# Fitting an antibody to the charged helices of a DUF465 protein

How does an antibody grip a surface where small hydrophobic patches lie among glutamates and arginines? It must cover the greasy parts without burying unpaired charges or pushing like charges together. That is the problem posed by the helices of this DUF465 domain-containing protein from Bradyrhizobium.

Target: MDQTALFDELRRIESDVVEGERRLAEQEALIVDLKRQGQDTAKAEAELERMRQDQRRRDQDRQRLLSRMQP

Starting antibody Fv: VH: EVQLVESGGGLVQPGGSLRLSCAASGFTSNIFEEHWVRQAPGKGLEWVAKIFEIIDFPYYADSVKGRFTISADTSKNTAYLQMNSLRAEDTAVYYCSRSSPWIDPYGLEYWGQGTLVTVSS VL: DIQMTQSPSSLSASVGDRVTITCRASQDVTSYVAWYQQKPGKAPKLLIYSDDTLQSGVPSRFSGSRSGTDFTLTISSLQPEDFATYYCQQSRFYPRRTFGQGTKVEIK

Predicted starting complex, target first:
């Protein structure tokens, strides 16, 4: 993969990571809202953990790509 | 030795504009994020903006979005903060700082000396 | 929006004292906390990142820890050069790099 292709892929991954963070923030806000209303949070918390795992995967992909761009 | 030097601060009226510069020297990597952090007189630190320089990917705090623009010129090893529609609450010392994009938890390792921006009638 | 609330806002201590500063996040965070020291007229200096990892050149009397949404900076034996203001920062991957309001450590 040439340097231009690496930068394009890194830009795409960066956008995916940003979107993942936005979704995490929305899910965290939902949990806060449910707690304030005295409602069960178990389902929302399980989804949050799944979303955190997905975000860790995106971060690992990002780190892998960065390592190819720097010794 | 690595160094960050801010410039461009000064006195400006509300509604005015300024451009801050952050000149970097001594860094060996072109893979970094450049940040601006401000501190109002007698107050705490407030993160303002960052740019993932090599992919030209900027980020802004809500308080400055739409008014401030962060950019970089790799040929000059310099980052910029264009500040428009300035308000009294933008009065602060503005620091530039660098972090590595490699691992989220690394924090802001390198800092400049700061440049004062005063927004007053 | 994640806010970091530091306590205390200030404290007075003597050389040799054990000092503890706490940051509390307004909700569960998925990223780590960094700690900074700032002396008057100077830029902040990174002390600790990733909750508990010392930055290169930082003395071992500084330590960090985490319990849930509570993050703690401890100075095990305060030295004269440690009188400064300390800030926590939530270093979540995206752009919410929220600082606490600071804790001023003064001579008793």
């Amino acid at each position: 993969m040439d340097q231009t292709a690496l930068f394009d892929e890194l830009r795409r991954i960066e956008s995916d990571v940003v979107e993942g963070e936005r979704r995490l923030a929305e899910q965290e806000a939902l949990i806060v809202d449910l707690k304030r209303q005295g409602q069960d949070t178990a389902k929302a918390e399980a989804e949050l953990e799944r979303m955190r795992q997905d975000q860790r995967r995106r971060d690992q992909d990002r780190q892998r790509l960065l390592s190819r761009m720097q010794p | 030795e690595v160094q960050l030097v801010e410039s461009g601060g000064g006195l400006v009226q509300p509604g005015g504009s300024l451009r801050l510069s952050c000149a970097a020297s001594g860094f060996t990597s072109n893979i970094f994020e450049e940040h601006w952090v401000r501190q109002a007189p007698g107050k705490g630190l407030e993160w303002v903006a960052k740019i993932f320089e090599i992919i030209d990917f900027p980020y802004y705090a809500d308080s400055v979005k739409g008014r401030f623009t962060i950019s970089a010129d790799t040929s000059k090893n310099t980052a910029y903060l264009q500040m428009n529609s300035l308000r009294a609450e933008d009065t602060a010392v503005y620091y530039c700082s660098r972090s590595s994009p490699w691992i989220d938890p690394y924090g802001l390792e390198y800092w400049g000396q700061g440049t004062l921006v005063t927004v007053s009638s | 929006d994640i806010q970091m609330t530091q306590s205390p806002s200030s404290l007075s201590a003597s050389v040799g004292d054990r000092v503890t500063i706490t940051c509390r996040a307004s909700q569960d965070v998925t990223s780590y906390v960094a700690w900074y020291q700032q002396k008057p007229g100077k830029a902040p200096k990174l002390l600790i990142y990733s909750d508990d990892t010392l930055q290169s050149g930082v003395p071992s009397r500084f330590s960090g820890s985490r319990s849930g949404t509570d993050f703690t900076l401890t100075i095990s034996s305060l030295q004269p050069e440690d009188f400064a203001t300390y800030y926590c920062q939530q270093s979540r991957f995206y752009p919410r790099r929220t600082f606490g309001q600071g804790t001023k450590v003064e001579i008793k």

Every structure and outcome here comes from a prediction model, and real binding may differ. H: and L: mark the antibody's heavy and light chains, each numbered sequentially, and residues without a prefix belong to the target. Each variant is built on and compared with the working design, the best so far.

1. L:F93Y, L:Y94R and L:P95S alter CDR-L3. L:Phe93 rests against Val17, Glu21 and Arg62, L:Tyr94 hydrogen-bonds to Glu14 and touches Val17 and Glu21, and L:Pro95 has no steady contact. Predicted binding is improved, and this becomes the working design. L:Arg94 forms a salt bridge with Glu14, though it lies near Arg62. Its backbone and L:Ser95 hydrogen-bond to Glu21, which L:Tyr93 still touches. These pairings with acidic residues may outweigh the salt bridges lost from H:Glu33 to Arg62 and from L:Arg92 to Glu21.

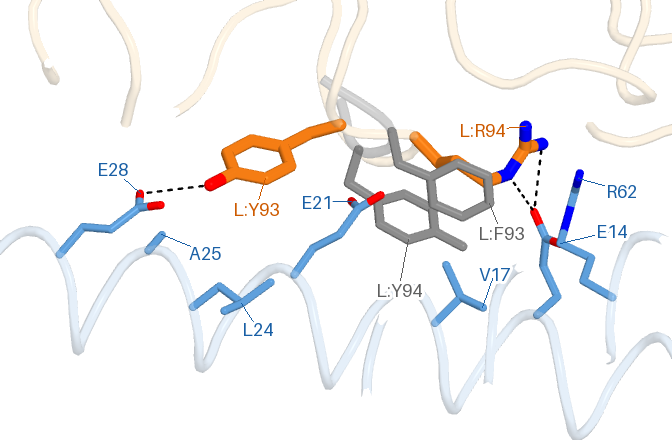
L:Y94R and L:F93Y near Glu14, Val17, Glu21 and Arg62, with old side chains gray, new ones orange and target residues blue. Throughout, dashed lines are the polar contacts of just the one model drawn; the text goes by what most predictions agree on, which may be fewer bonds.

2. H:F32Y changes a CDR-H1 residue with no steady contact, while H:W102R replaces a CDR-H3 tryptophan lying against Leu66 and Ser67. Predicted binding is about the same, so neither is kept. H:Tyr32 finds no partner. H:Arg102 touches Leu66 and hydrogen-bonds to its backbone, perhaps a fair trade for the ring.

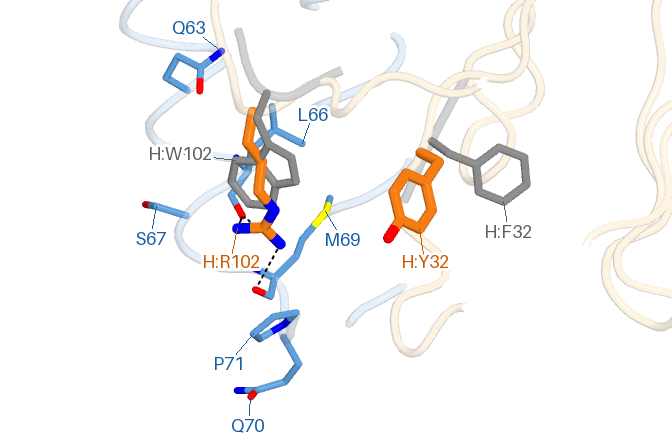
H:W102R and H:F32Y, with Leu66, Ser67 and Gln70.

3. H:F57T removes a CDR-H2 ring that covers Arg11, Glu14, Ser15 and Val18. With it come H:W102Y, at the Leu66 contact, and H:D104Y, at a position without a partner. The working design stays, as predicted binding is essentially unchanged. H:Thr57 loses touch, but H:Tyr104 hydrogen-bonds to Glu14 and H:Tyr102 to the backbone of Leu66 and Ser67. Gains and losses may cancel.

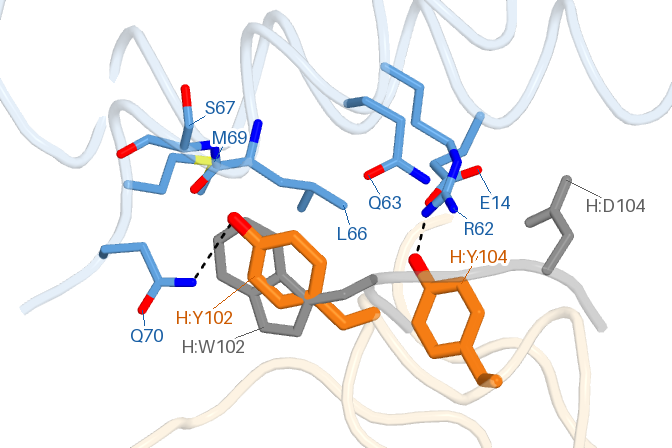
H:W102Y and H:D104Y, with Glu14, Leu66 and Ser67.

4. H:I55W enlarges a CDR-H2 residue nestled among Phe7, Leu10, Arg11 and Glu14. It is joined by L:T30H in CDR-L1, where the threonine grazes Glu28, L:Y93R beside Glu21, and L:R94E at the Glu14 salt bridge. This is expected to be a much weaker binder. The antibody adopts a different pose, with H:Trp55 on Leu30 and L:Glu94 paired with Arg22 but close to Glu19 and Glu26. Added bulk and reversed charge could each upset the original fit.

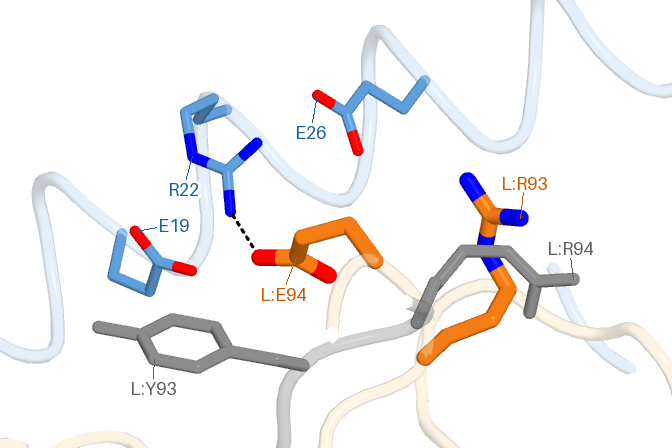
L:R94E and L:Y93R with Glu19, Arg22 and Glu26, the old binder laid onto the variant's pose.

5. H:I54E puts a charge where isoleucine meets Phe7 and Met69, L:V29I enlarges a valine touching Arg52, and L:R94D replaces Glu14's partner. Together they are predicted to destabilize the complex severely. The pose shifts, H:Glu54 keeps only Phe7, L:Ile29 loses contact, and L:Asp94 sits against Glu21. Repulsion between those last two is a likely contributor.

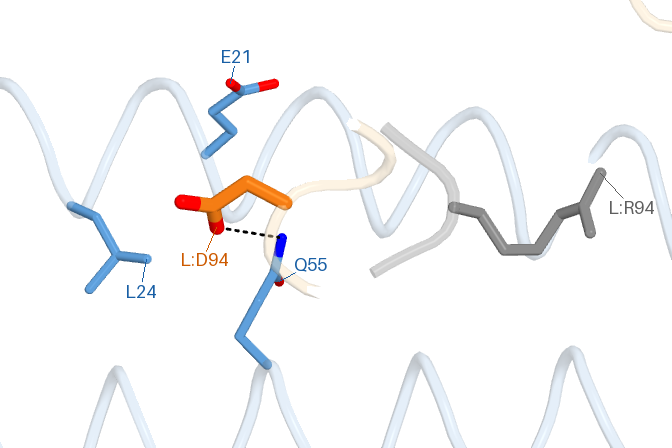
L:R94D near Glu21, Leu24 and Gln55, the old binder laid onto the variant's pose.

6. L:V29I and L:R94D return, again replacing the partners of Arg52 and Glu14, now with L:T30S near Glu28 and L:Y93I at Glu21. The variant is predicted to bind more weakly. L:Ile93 reaches Val17 and Asp59, but L:Asp94 again crowds Glu21, and L:Ser95 loses its backbone hydrogen bond there. An acid seems ill suited to this spot.

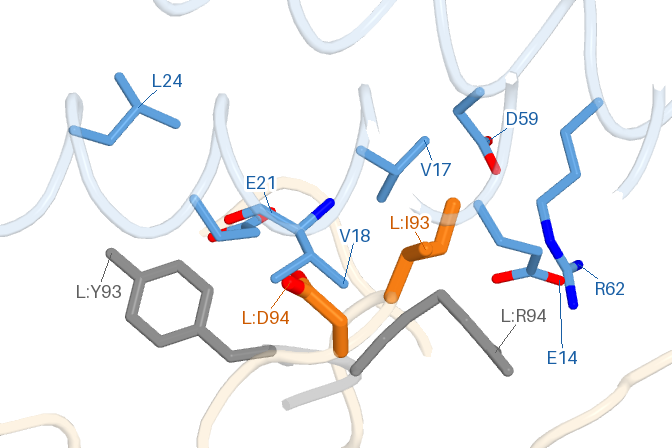
L:R94D and L:Y93I, with Glu14, Val17, Glu21 and Asp59.

7. H:W102R revisits the tryptophan on Leu66 and Ser67, alongside L:R96Y, where the arginine has no steady contact. The pair is predicted to stabilize the complex and enters the working design. H:Arg102 hydrogen-bonds to the backbone of Leu66, Met69 and Gln70 and touches Pro71, while L:Arg94 loses its Glu14 salt bridge. Arginine suits the exposed carbonyls at a helix's end, yet it brought no gain in variant 2. L:Tyr96 may therefore help indirectly, despite not contacting the target.

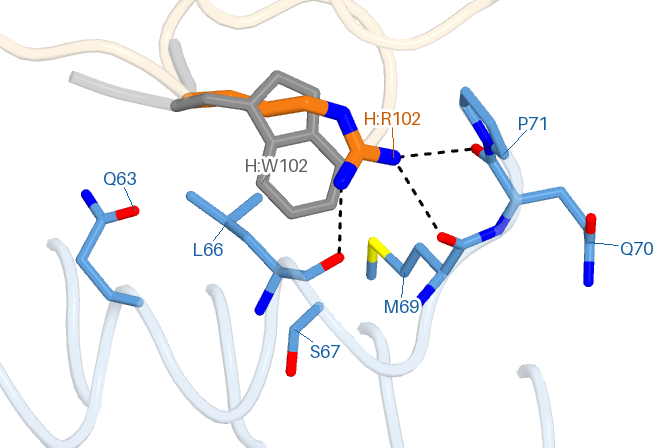
H:W102R beside Leu66, Met69, Gln70 and Pro71.

8. H:F52K replaces the CDR-H2 ring lying on Leu10 and Glu14, and L:T30S trims a residue now without a steady contact. Predicted binding is greatly reduced. The model cannot place the antibody reliably, so there are no new contacts to read. Losing the hydrophobic cover over Leu10 is a plausible cause.

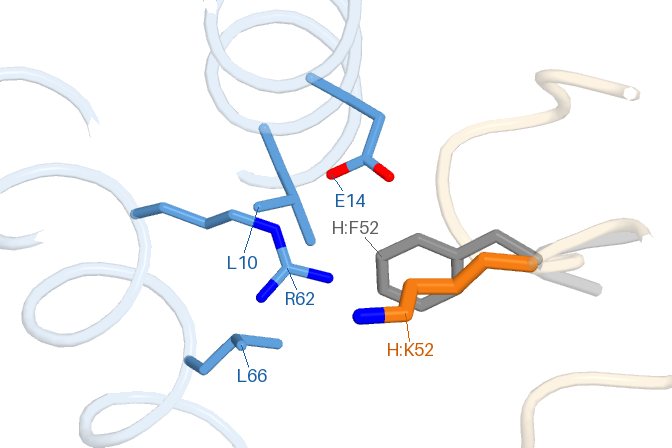
H:F52K near Leu10, Glu14 and Arg62, the variant laid onto the earlier design's pose.

9. H:E53R reverses a charge in CDR-H2, again with L:T30S. Neither old residue holds on to the target. Predicted binding barely moves, and neither change is kept. The new residues also find no partners, and the serine's apparent harmlessness points to H:F52K as the trouble in variant 8.

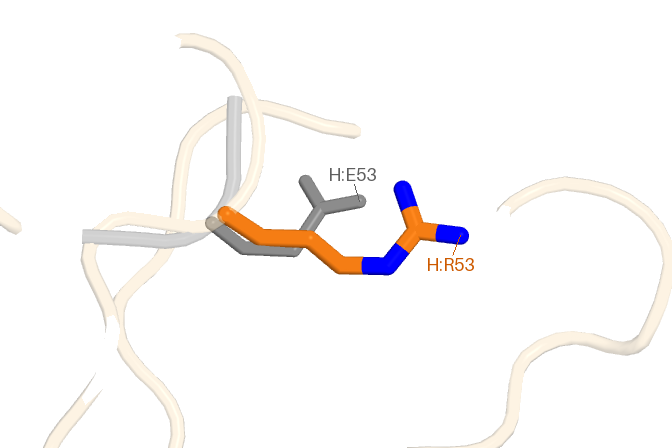
H:E53R, with no target residue close enough to draw.

10. H:I31T, H:F52Y and H:F57I alter the contacts with Met69, with Leu10 and Glu14, and with the stretch from Arg11 to Val18, respectively. A far weaker binder is expected, and no dependable pose emerges. Making the first two positions more polar while shrinking the third may erode too much hydrophobic contact, though the effects cannot be separated.

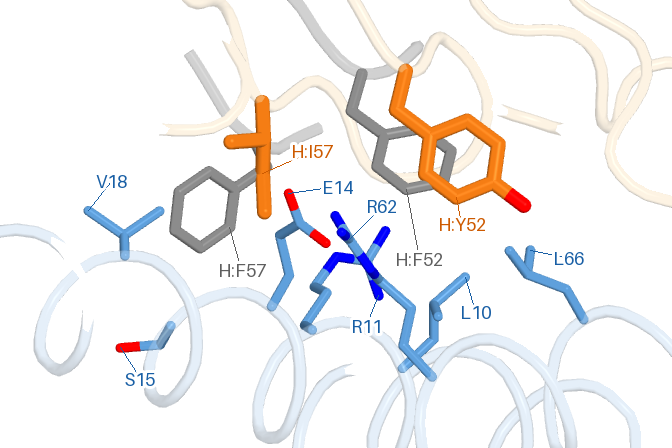
H:F52Y and H:F57I, with Leu10, Glu14, Ser15 and Val18.

11. H:F52K and H:F57Q replace both rings flanking Glu14, while L:R94E changes the arginine that touches Arg62 and bonds to Glu21 through its backbone. Predicted binding falls sharply. The pose is again too uncertain to interpret, but stripping the aromatic cover and adding an acid near glutamates could both be costly.

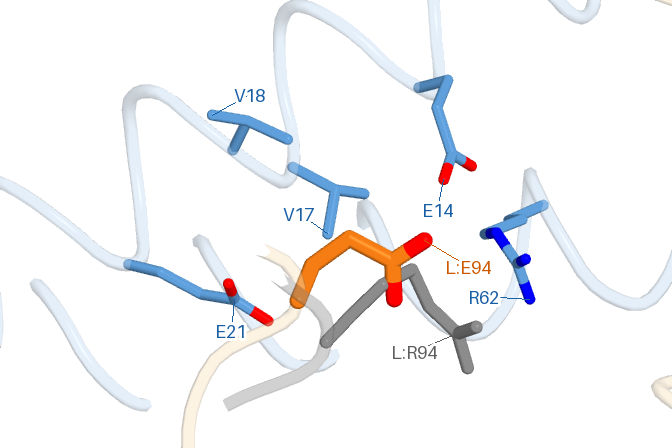
L:R94E near Glu14, Glu21 and Arg62, the variant laid onto the earlier design's pose.

12. H:F52K, at the ring on Leu10 and Glu14, is now paired with L:V29T, where the valine no longer has a steady contact. The antibody is predicted to bind much more weakly. H:Lys52 does form a salt bridge with Glu14, but it leaves Leu10 and approaches Arg62, while CDR-H3 loses hydrogen bonds. The ion pair apparently cannot replace the ring's fit.

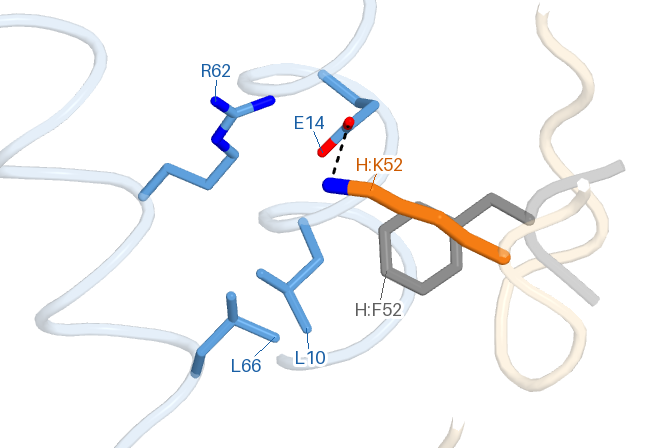
H:F52K among Leu10, Glu14, Arg62 and Leu66.

13. H:I55F changes the isoleucine among Phe7, Leu10, Arg11 and Glu14, and L:R94N the arginine by Glu21 and Arg62. These changes are predicted to destabilize the complex substantially. H:Phe55 keeps the same neighbours but loses the backbone hydrogen bond to Arg11, and L:Asn94 loses the one to Glu21. A bulkier side chain at H:55 may displace its loop, although the loss of arginine could matter as much.

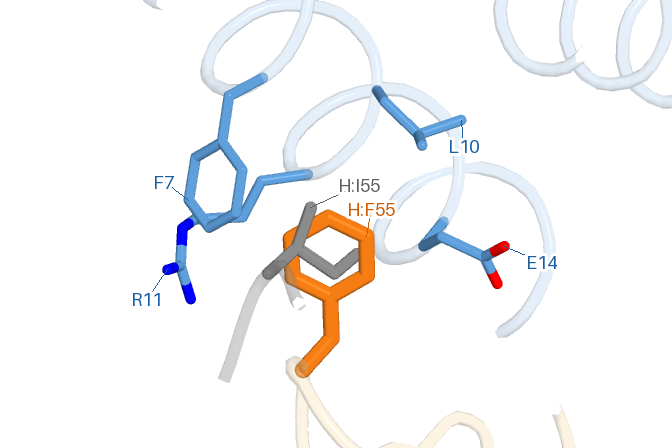
H:I55F with Phe7, Leu10, Arg11 and Glu14.

14. H:S29V changes a CDR-H1 serine brushing Pro71, H:Y59R a tyrosine bonded to Glu14 and touching Val18, and H:P101E a proline whose backbone bonds to Arg62. L:Y93G removes a ring that meets Glu21 and Glu28. Predicted binding is much reduced. The pose shifts, and although H:Val29 settles on Pro71, H:Arg59 and H:Glu101 find no partners and L:Gly93 scarcely reaches Glu21. Charges that look complementary seem a poor substitute for side chains that fit.

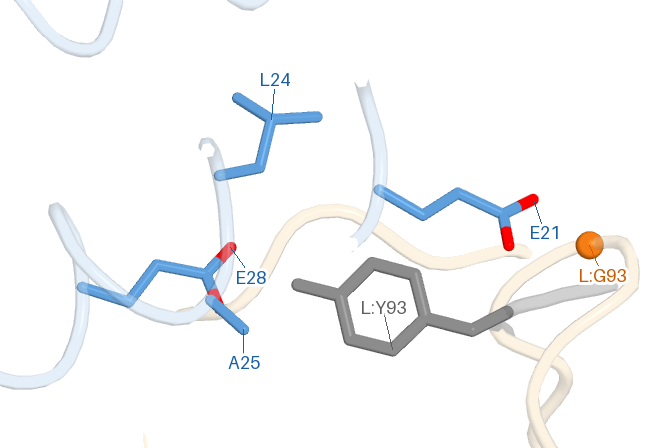
L:Y93G near Glu21, Leu24, Ala25 and Glu28.

15. H:S29N changes the serine near Pro71, H:E109Q and L:T30S alter residues without steady contacts, and L:Y93F removes the hydroxyl from the tyrosine bonded to Glu28. This variant is predicted to bind more tightly and becomes the working design. L:Phe93 stays on Glu21, and L:Arg94 regains its Glu14 salt bridge, while H:Arg102 loses its bonds to Met69 and Gln70. The changed residues gain no contacts, so the cause is unclear.

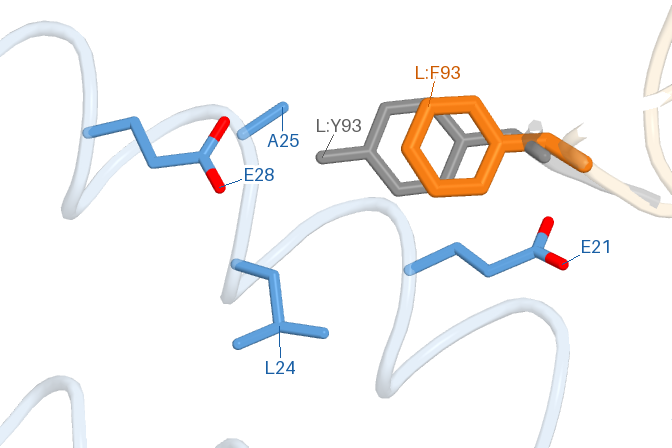
L:Y93F beside Glu21, Leu24, Ala25 and Glu28.

Variant 15 is the best overall and is expected to be a much stronger binder than the start, though its modelled interface is only moderately confident. It carries H:S29N, H:W102R, H:E109Q, L:T30S, L:Y94R, L:P95S and L:R96Y, with L:93 back at phenylalanine.

Final design: VH: EVQLVESGGGLVQPGGSLRLSCAASGFTNNIFEEHWVRQAPGKGLEWVAKIFEIIDFPYYADSVKGRFTISADTSKNTAYLQMNSLRAEDTAVYYCSRSSPRIDPYGLQYWGQGTLVTVSS VL: DIQMTQSPSSLSASVGDRVTITCRASQDVSSYVAWYQQKPGKAPKLLIYSDDTLQSGVPSRFSGSRSGTDFTLTISSLQPEDFATYYCQQSRFRSYRTFGQGTKVEIK

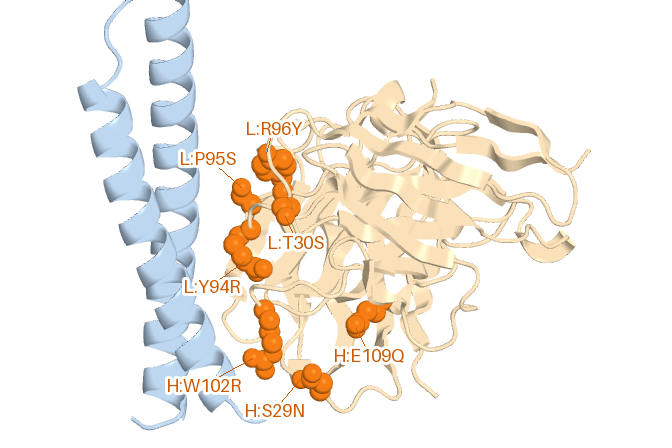
The final complex, with the target pale blue, the binder pale orange and side chains that differ from the start as orange spheres.

## What this target wants

The predictions favor a hydrophobic CDR-H2, with H:Phe52 on Leu10 and Glu14, H:Ile54 on Phe7 and Met69, and the compact H:Ile55 against Phe7, Leu10 and Arg11. H:Tyr59 gives Glu14 a hydrogen bond, and H:Phe57 adds cover that may be dispensable if other contacts compensate.

In CDR-L3, they favor an aromatic ring at L:93 against Glu21 and an arginine at L:94, long enough to span Glu21 and Glu14. On the other helix, H:Pro101 bonds to Arg62 and H:Ile103 meets Asp59 and Gln63. H:102 tolerates several large side chains over Leu66, with arginine favored in the company of L:Tyr96.

The changes to avoid are acids or asparagine at L:94, lysine at H:52 and large rings at H:55. Each appears only alongside other changes, but every variant carrying one is predicted to bind more weakly.